# Mutating a nanobody against an H15 domain-containing protein

The surface covered by this nanobody took in parts of two helices, the loops beside them, and a stretch near the C-terminus where nonpolar side chains lay among lysines. It belonged to an H15 domain-containing protein from Osteoglossocephalai. All structures and binding effects described here were predicted, and none was measured.

Target sequence: MAEVAPAAPPKTAKKKTPKAVKPGPSVSELIVRAVAASNEKNGVSLASVKKALANGGYDVDKNKVRVKSAVKKLVANGKLVQTKGSGASGSFKMPKITETKHA

Starting nanobody: QVQLQESGGGLVQAGGSLRLSCTASGRTFTILGMGWFRQAPGKDREFVAAINWINGSTDNAGSVKGRFTISRDNAKNTVYLQMNSLKPEDTAVYYCAAYVFGSDDDSPRQDYWGQGTQVTVSS

Co-folded model of the target and the binder:
């Protein structure tokens, strides 16, 4: 019942492989900083975010699912605001300090 | 894990000026934005001005546009609010706020608040 095979911890183990130069910033932090650096008032497209990550050396092609998952979590937790589309699609901007969080 | 300390409030005559400061300490590298809010007695806290800590862009409430200017000194982790042409209606406790990126991807957004500094504008 823990029905749920939460017993599959291997992803966590792989992510925590000790390497002297890792861990650096999480993909979530890289995404937020890419969005925050933009001056676009209507938001930054996911394509533009991916381009910014790639320009910074992050392997977007190898980590497509991870990038999409991080964007969804960031929106769900109020760390990004989605201005168009749903889920990982569309455009994103930084929340204003004045904006209320809508989970 | 960010602490905010405001200063610079006080009593000033209408038409006068004050400059508020708010210095952040702690894990300041997590700061994504800083701003000012104010609350007059018996009223809700209202937005005054904010600055994007990454790109430096600013936003001001319409009621203070042209009179108040938000600025920053990144080296000192300090945000300023220059308040000119003050009116009695500007009398309030002014609060510094910071929007930070938390260390846990699954955590909600966190905002930190200072203790507030009193600004009183006499007619």
């Amino acid at each position: 019942m823990a029905e749920v095979a939460p017993a599959a911890p291997p992803k966590t183990a792989k992510k925590k492989t000790p390497k002297a130069v890792k861990p650096g910033p999480s993909v979530s932090e890289l995404i937020v900083r890419a969005v925050a650096a933009s001056n676009e008032k209507n938001g930054v497209s996911l394509a533009s975010v991916k381009k910014a990550l790639a320009n910074g050396g992050y392997d977007v092609d190898k980590n497509k699912v991870r990038v999409k998952s991080a964007v969804k979590k960031l929106v769900a937790n109020g760390k990004l605001v989605q201005t168009k589309g749903s889920g990982a699609s569309g455009s994103f901007k930084m929340p204003k300090i004045t904006e209320t969080k809508h989970a | 894990q960010v602490q905010l300390q405001e200063s610079g409030g006080g009593l000033v005559q209408a038409g006068g000026s004050l400059r508020l400061s708010c210095t952040a300490s702690g894990r300041t590298f997590t700061i994504l934005g800083m701003g000012w809010f104010r609350q007059a007695p018996g009223k809700d806290r209202e937005f005054v001005a904010a600055i994007n800590w990454i790109n430096g862009s600013t936003d001001n409430a319409g009621s203070v546009k042209g009179r108040f200017t938000i600025s920053r000194d990144n080296a000192k982790n300090t945000v300023y609010l220059q308040m000119n042409s003050l009116k009695p209606e500007d009398t309030a406790v002014y609060y510094c706020a910071a929007y930070v990126f938390g260390s846990d991807d699954d955590s909600p957004r966190q905002d930190y608040w200072g203790q507030g500094t009193q600004v009183t504008v006499s007619s």

Numbering runs sequentially along each chain, without an antibody scheme. Each candidate was made from, and compared with, the best design so far, called the reference. Mutations always refer to the binder.

## Ile54Trp, Asp59Tyr and Ser107Ile

Predicted affinity for the target fell after Ile54Trp, Asp59Tyr and Ser107Ile. In the reference, Ile54 lay against target Ala36 and Ala37, Asp59 formed a salt bridge with target Lys96, and the backbone of Ser107 hydrogen-bonded to target Lys79. Tyrosine could not have supplied that salt bridge, but the candidate could not be placed reliably, so the cause remained open.

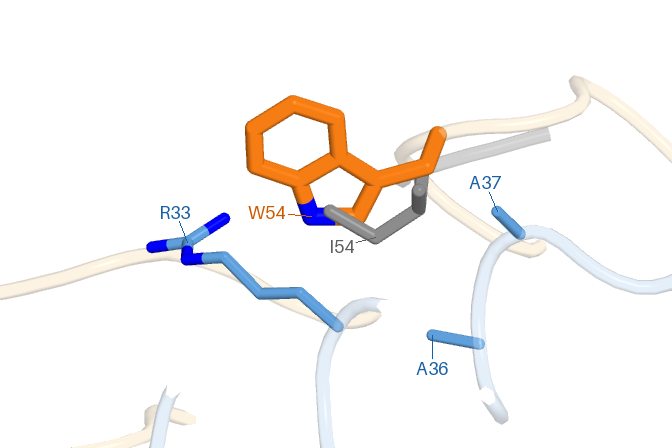
Ile54Trp overlaid on the earlier design's pose near target Arg33, Ala36 and Ala37, with the old side chain gray, the new one orange and target residues blue. Dashes in these pictures mark polar contacts in a single prediction; the text counts only contacts that most of the models share.

## Ser107Glu

With Ser107Glu, the computed affinity was about level with the reference. This CDR3 position still reached target Lys79 through its backbone, while binder Arg109 stopped touching target Gly78. The new carboxylate found no partner, which probably explains why it added nothing.

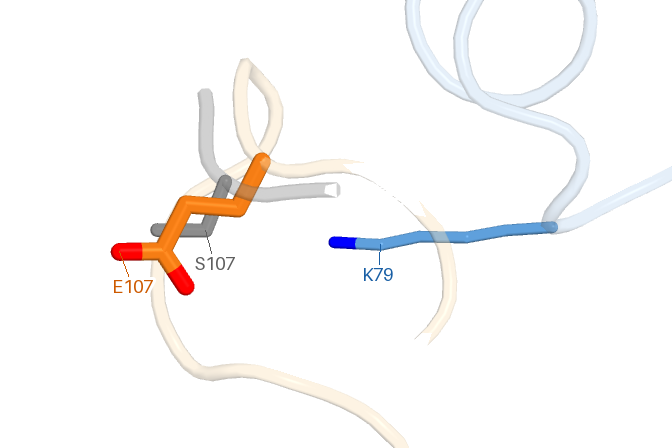
Ser107Glu beside target Lys79, with the old binder superposed on the new pose.

## Ile54Phe, Tyr99Gln and Asp105Asn

Ile54Phe, Tyr99Gln and Asp105Asn produced essentially unaltered binding in the prediction. Phe54 kept target Ala36 and exchanged Ala37 for Arg33. Tyr99 had bonded to the backbone of target Lys79 and rested on Met94 and Pro95, whereas Gln99 bonded to the backbone of target Lys96 and touched Ile97. Asn105 moved its hydrogen bond from target Ser28 to Ser26. Gains and losses may have cancelled, and the starting design stayed the reference.

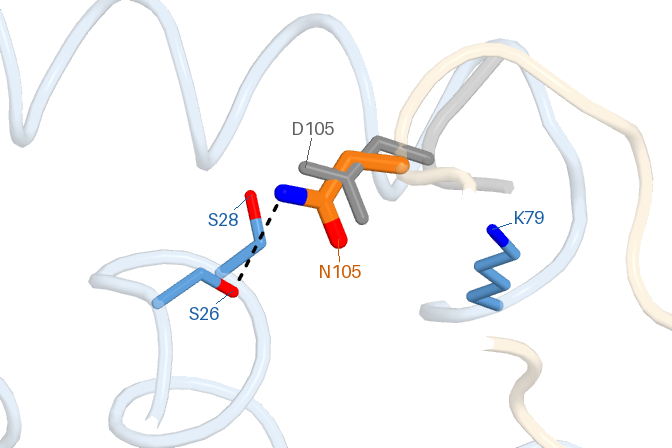
Asp105Asn with target Ser26, Ser28 and Lys79.

## Ile54Phe, Tyr99Phe and Ser107Thr

Following Ile54Phe, Tyr99Phe and Ser107Thr, the nanobody was predicted to bind more weakly. No trustworthy pose emerged. Phe99 lacked the hydroxyl with which tyrosine could bond to the backbone of target Lys79, but that was only one possible cause among these mutations.

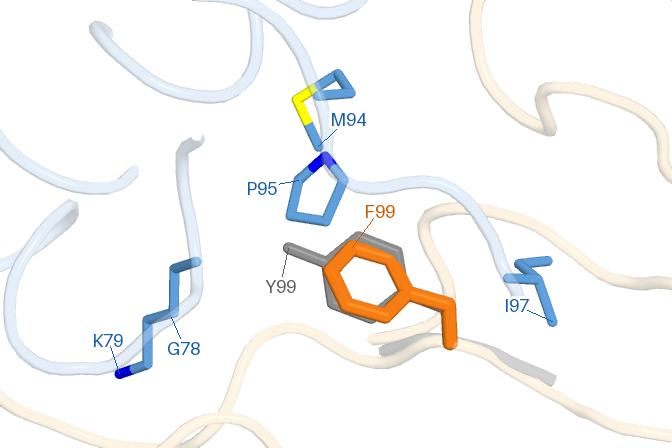
Tyr99Phe with target Gly78, Lys79, Met94, Pro95 and Ile97.

## Asp111Leu

Modelled affinity improved after Asp111Leu. The CDR3 aspartate had made no lasting contact, whereas leucine settled against target Ile97. Binder Ala50 also reached that isoleucine, and binder Leu32 met target Arg33. Replacing an idle charge with a hydrocarbon beside a nonpolar side chain was the likely benefit, and this candidate became the reference.

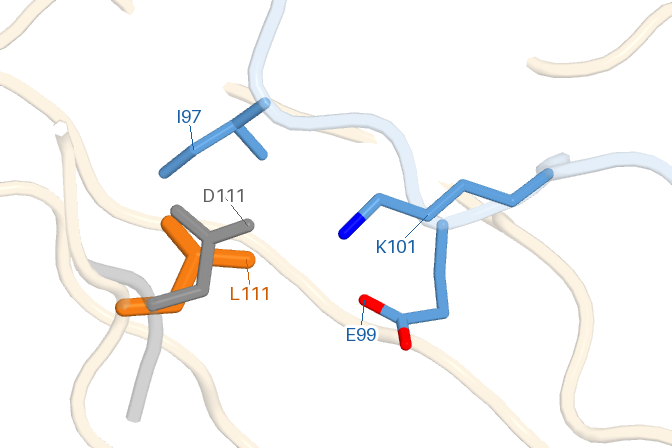
Asp111Leu with target Ile97, Glu99 and Lys101.

## Gly33Ile, Asn55Arg and Ser103Asp

Gly33Ile, Asn55Arg and Ser103Asp together raised the expected affinity above the reference. In CDR1, Ile33 reached target Met94 and Ile97, where glycine had offered nothing, although binder Ala50 lost touch with Ile97. In CDR2, Arg55 kept the asparagine's hydrogen bonds to target Ser38 and Asn39, gave up the one to Ala36, and added packing against Ser38. Position 103 made no steady contact before or after. The added nonpolar burial was a plausible explanation, though it was not isolated, and all three mutations were carried forward.

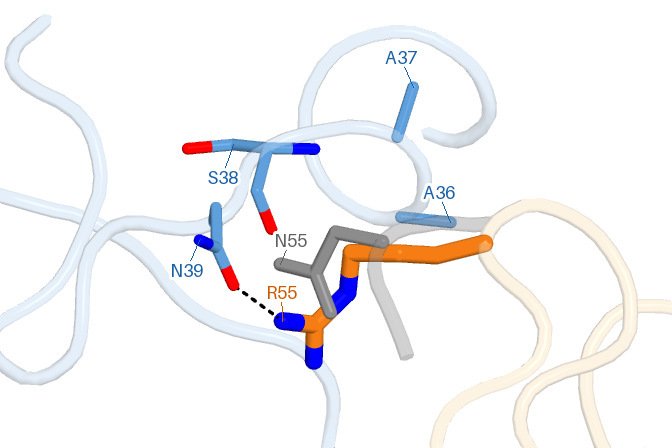
Asn55Arg with target Ala36, Ala37, Ser38 and Asn39.

## Ile54Tyr, Tyr99Asp and Phe101Ser

What Ile54Tyr, Tyr99Asp and Phe101Ser produced was weaker predicted binding. Tyr54 added target Arg33 to the isoleucine's contacts, but Asp99 only grazed target Pro95 and lost the bond to Lys79. Phe101 had covered target Ser28, Glu29 and Val32, while serine merely brushed Glu29. Removing both CDR3 rings probably left too much surface uncovered, and the reference was kept.

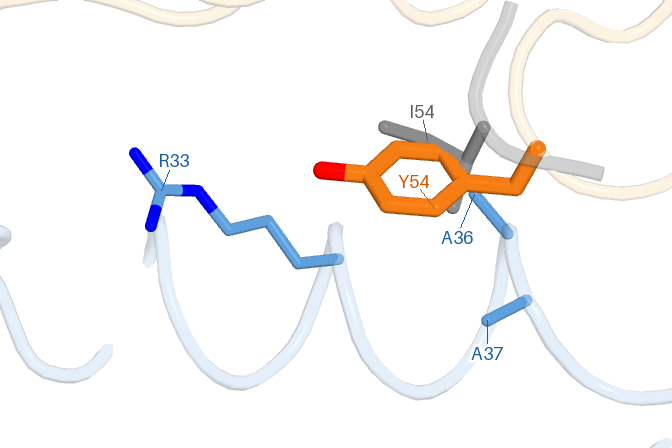
Ile54Tyr with target Arg33, Ala36 and Ala37.

## Ile33Met, Asp106Leu and Arg109Tyr

Following Ile33Met, Asp106Leu and Arg109Tyr, the nanobody bound far more weakly in the model. Its pose shifted, and Met33 kept none of the isoleucine's contacts. Leu106 lost the aspartate's salt bridge to target Lys73 and its backbone bond to Asn77. Arg109 had hydrogen-bonded to the main chain of target Asn77, Gly78 and Glu99; Tyr109 instead bonded to that of Lys79 and spread over target Val32, Met94 and Pro95. This new packing apparently could not replace the polar anchoring.

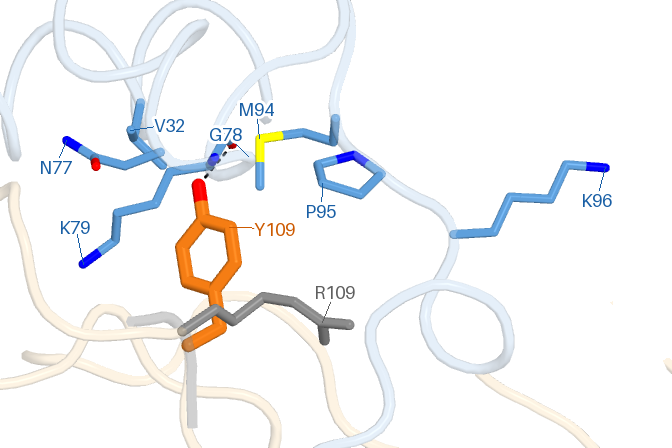
Arg109Tyr with target Val32, Asn77 to Lys79, and Met94 to Lys96.

## Arg55Lys, Tyr99Ala and Asp105Asn

Computed affinity was reduced after Arg55Lys, Tyr99Ala and Asp105Asn. Lys55 no longer reached target Asn39, and Ala99 surrendered the tyrosine's contacts for a glancing touch on target Ile97. Asn105 preserved the hydrogen bonds to target Ser28 and Asn77, so the other two mutations seemed the likelier causes.

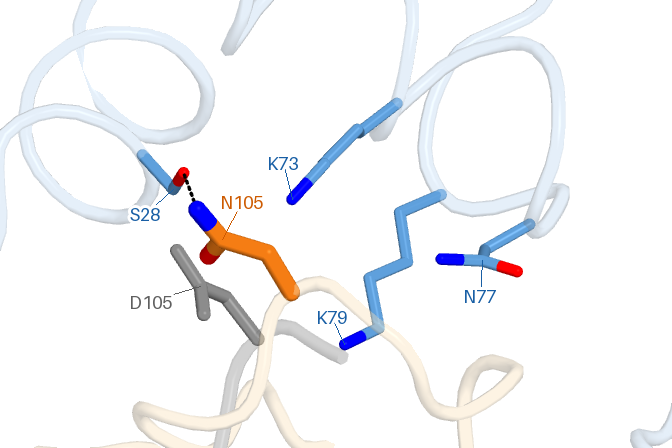
Asp105Asn with target Ser28, Lys73, Asn77 and Lys79.

## Asp105Ser, Ser107Ile and Arg109Gln

With Asp105Ser, Ser107Ile and Arg109Gln, the predicted affinity dropped far below the reference. The original residues had all hydrogen-bonded to the target segment from Asn77 to Lys79, and none of their replacements held a stable contact. The pose moved, and binder Tyr99 and Asp104 also let go of their bonds to target Lys79. Even backbone bonds were lost, suggesting that these side chains helped position the loop.

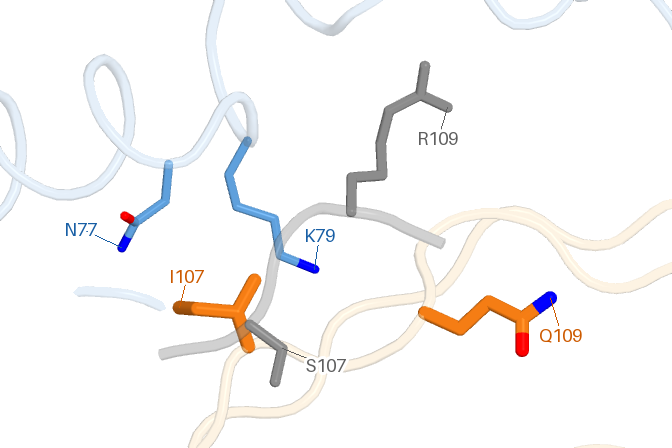
Arg109Gln and Ser107Ile near target Asn77 and Lys79, with the old binder superposed on the new pose.

## Asn52Met, Tyr99Ile and Asp106Arg

Asn52Met, Tyr99Ile and Asp106Arg produced much weaker modelled binding. Met52 traded a hydrogen bond to the backbone of target Ala36 for contact with Met94, and Ile99 touched only target Ile97. Arg106 made no steady contact. It put a positive charge where aspartate had paired with target Lys73, so repulsion may have added to the loss.

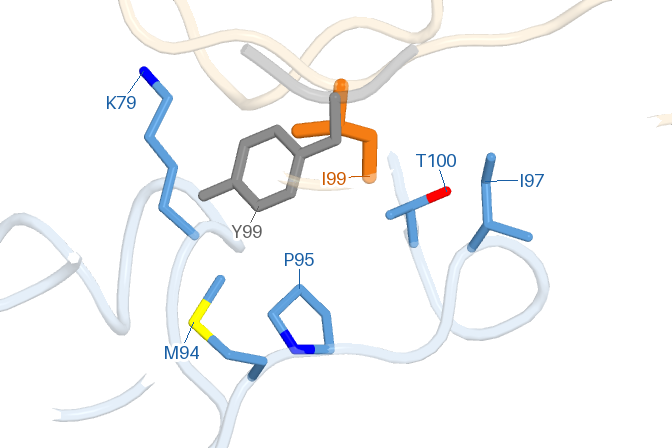
Tyr99Ile with target Lys79, Met94, Pro95, Ile97 and Thr100.

## Leu32Val

Following Leu32Val, the nanobody was expected to bind more weakly. This CDR1 position touched target Val32 and Met94 both before and after, so the contacts alone did not explain the result. The shorter, β-branched side chain may have filled the space less snugly.

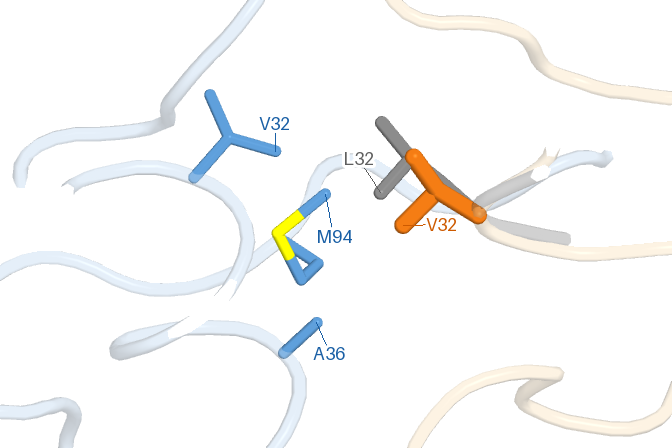
Binder Leu32Val with target Val32, Ala36 and Met94.

## Gly102Leu, Asp104Asn and Gln110Lys

Predicted affinity improved after Gly102Leu, Asp104Asn and Gln110Lys. None of the new side chains engaged the target steadily, and position 104 lost its backbone bond to target Lys79. Binder Asp105 took up such a bond while releasing those to target Ser28 and Asn77. Binder Asp103 gained a hydrogen bond to target Ser26, despite nearing the like charge of Glu29. The contacts offered no clear explanation, though CDR3 may have adopted a better shape. This candidate became the reference.

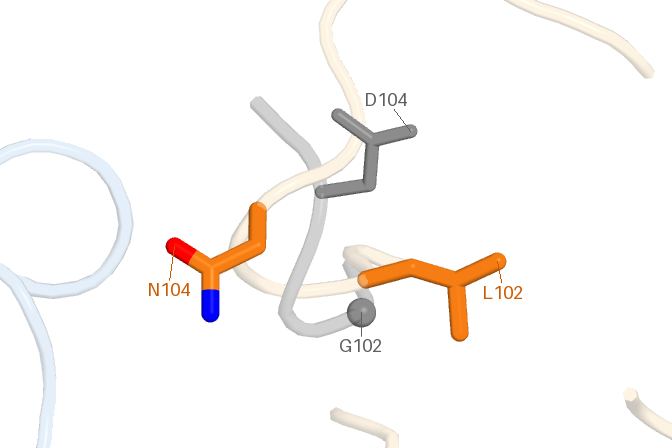
Asp104Asn and Gly102Leu, with no target residue near enough to be drawn.

## Arg55Ser, Phe101Leu and Leu111Tyr

Arg55Ser, Phe101Leu and Leu111Tyr lowered the computed affinity relative to the reference. Ser55 lost contact with target Asn39, Leu101 lost target Ser28, and binder Asp103 no longer bonded to target Ser26. Tyr111 stayed on target Ile97 and added hydrogen bonds to the backbone of target Lys96 and Glu99. Its wider reach apparently failed to compensate, but it was never tried alone.

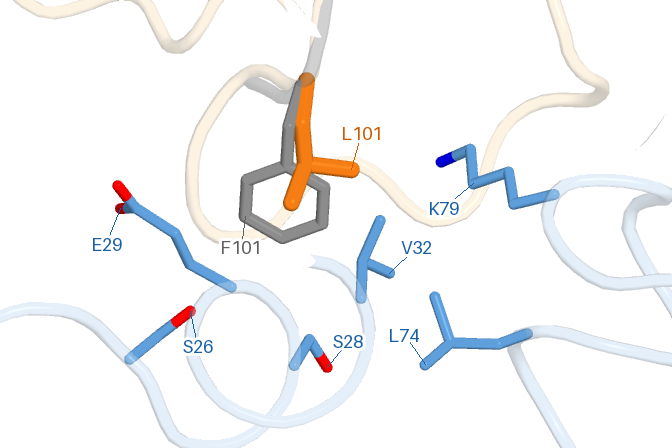
Phe101Leu with target Ser26, Ser28, Glu29, Val32, Leu74 and Lys79.

## Thr30Trp, Arg55Met and Asp106Gln

What Thr30Trp, Arg55Met and Asp106Gln produced was far weaker binding in the prediction. Trp30 retained the threonine's contacts with target Glu29 and Arg33, and Met55 still lay on target Ala37 and Asn39. Gln106 kept the backbone bond to target Asn77 but lost the packing and salt bridge with Lys73. That missing charge pair was the most visible suspect, although the other mutations could have contributed.

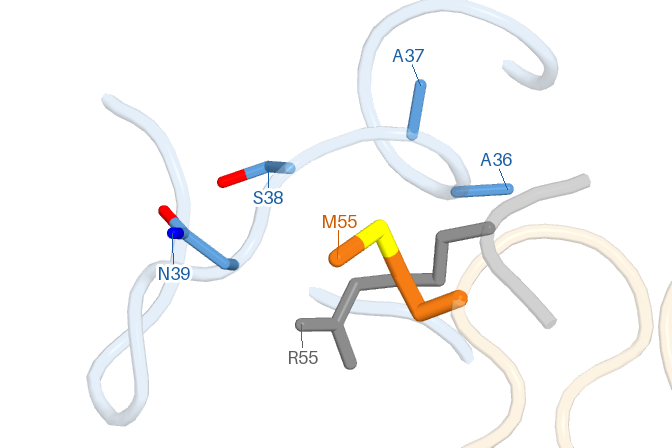
Arg55Met with target Ala36, Ala37, Ser38 and Asn39.

## Gly35Ile

Following Gly35Ile, the nanobody was predicted to bind far more weakly. Isoleucine pressed against target Ile97, which glycine had only skimmed, but framework Phe37 lost its contacts with target Ile97 and Thr98. The glycine had probably left the room that this target segment needed to lie against the framework.

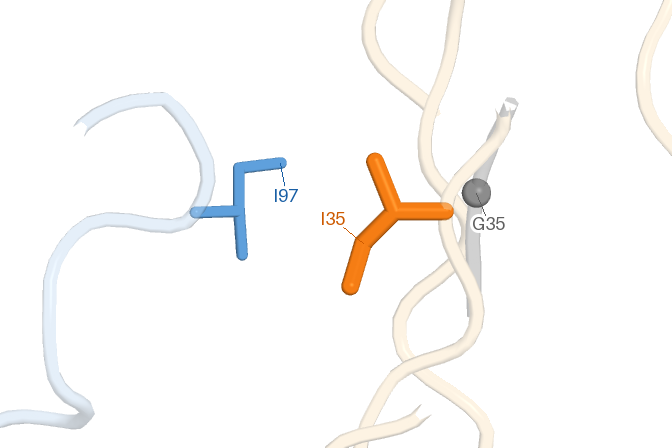
Gly35Ile with target Ile97.

## The final design

The best design overall carried Gly33Ile, Asn55Arg, Gly102Leu, Ser103Asp, Asp104Asn, Gln110Lys and Asp111Leu. Its predicted binding was far better than at the start, and its interface was modelled with moderate confidence.

Final nanobody: QVQLQESGGGLVQAGGSLRLSCTASGRTFTILIMGWFRQAPGKDREFVAAINWIRGSTDNAGSVKGRFTISRDNAKNTVYLQMNSLKPEDTAVYYCAAYVFLDNDDSPRKLYWGQGTQVTVSS

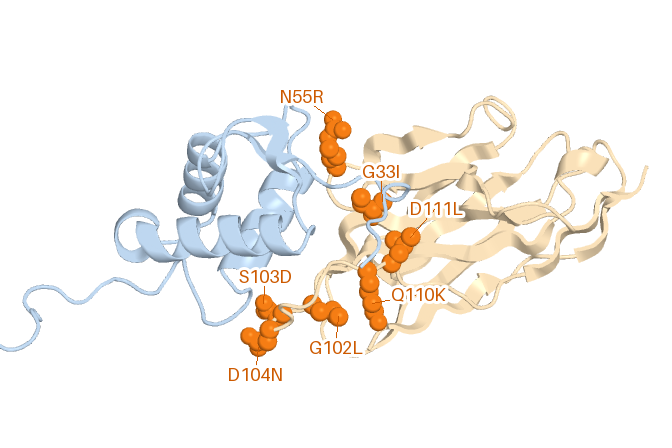
The final complex, with the target pale blue, the binder pale orange and side chains that differ from the start as orange spheres.

## What this target wanted from a binder

The predictions favored nonpolar cover around target Ile97, supplied by binder Ile33, Phe37, Phe47 and Leu111, with glycine at binder position 35 leaving space. Against target Val32 and Met94, they preferred leucine to valine at binder position 32.

They also favored an acid at binder position 106, facing target Lys73, and arginine at 109, along target Asn77 to Lys79. Every candidate that replaced either fared far worse, though always with other mutations present. Aromatic rings appeared useful at binder position 101, over target Ser28, Glu29 and Val32, and at 99, over target Met94 and Pro95. No replacement of Tyr99 was part of a gain, and only glutamine, which made alternative contacts, appeared in a candidate that held level. In CDR2, Asn52, Ile54 and Arg55 provided polar and packing contacts from target Ala36 to Asn39.

The predictions argued against crowding binder position 35, removing the charge opposite target Lys73, or trimming both CDR3 rings. Extra contact seemed to help only where it left the neighboring interactions largely intact.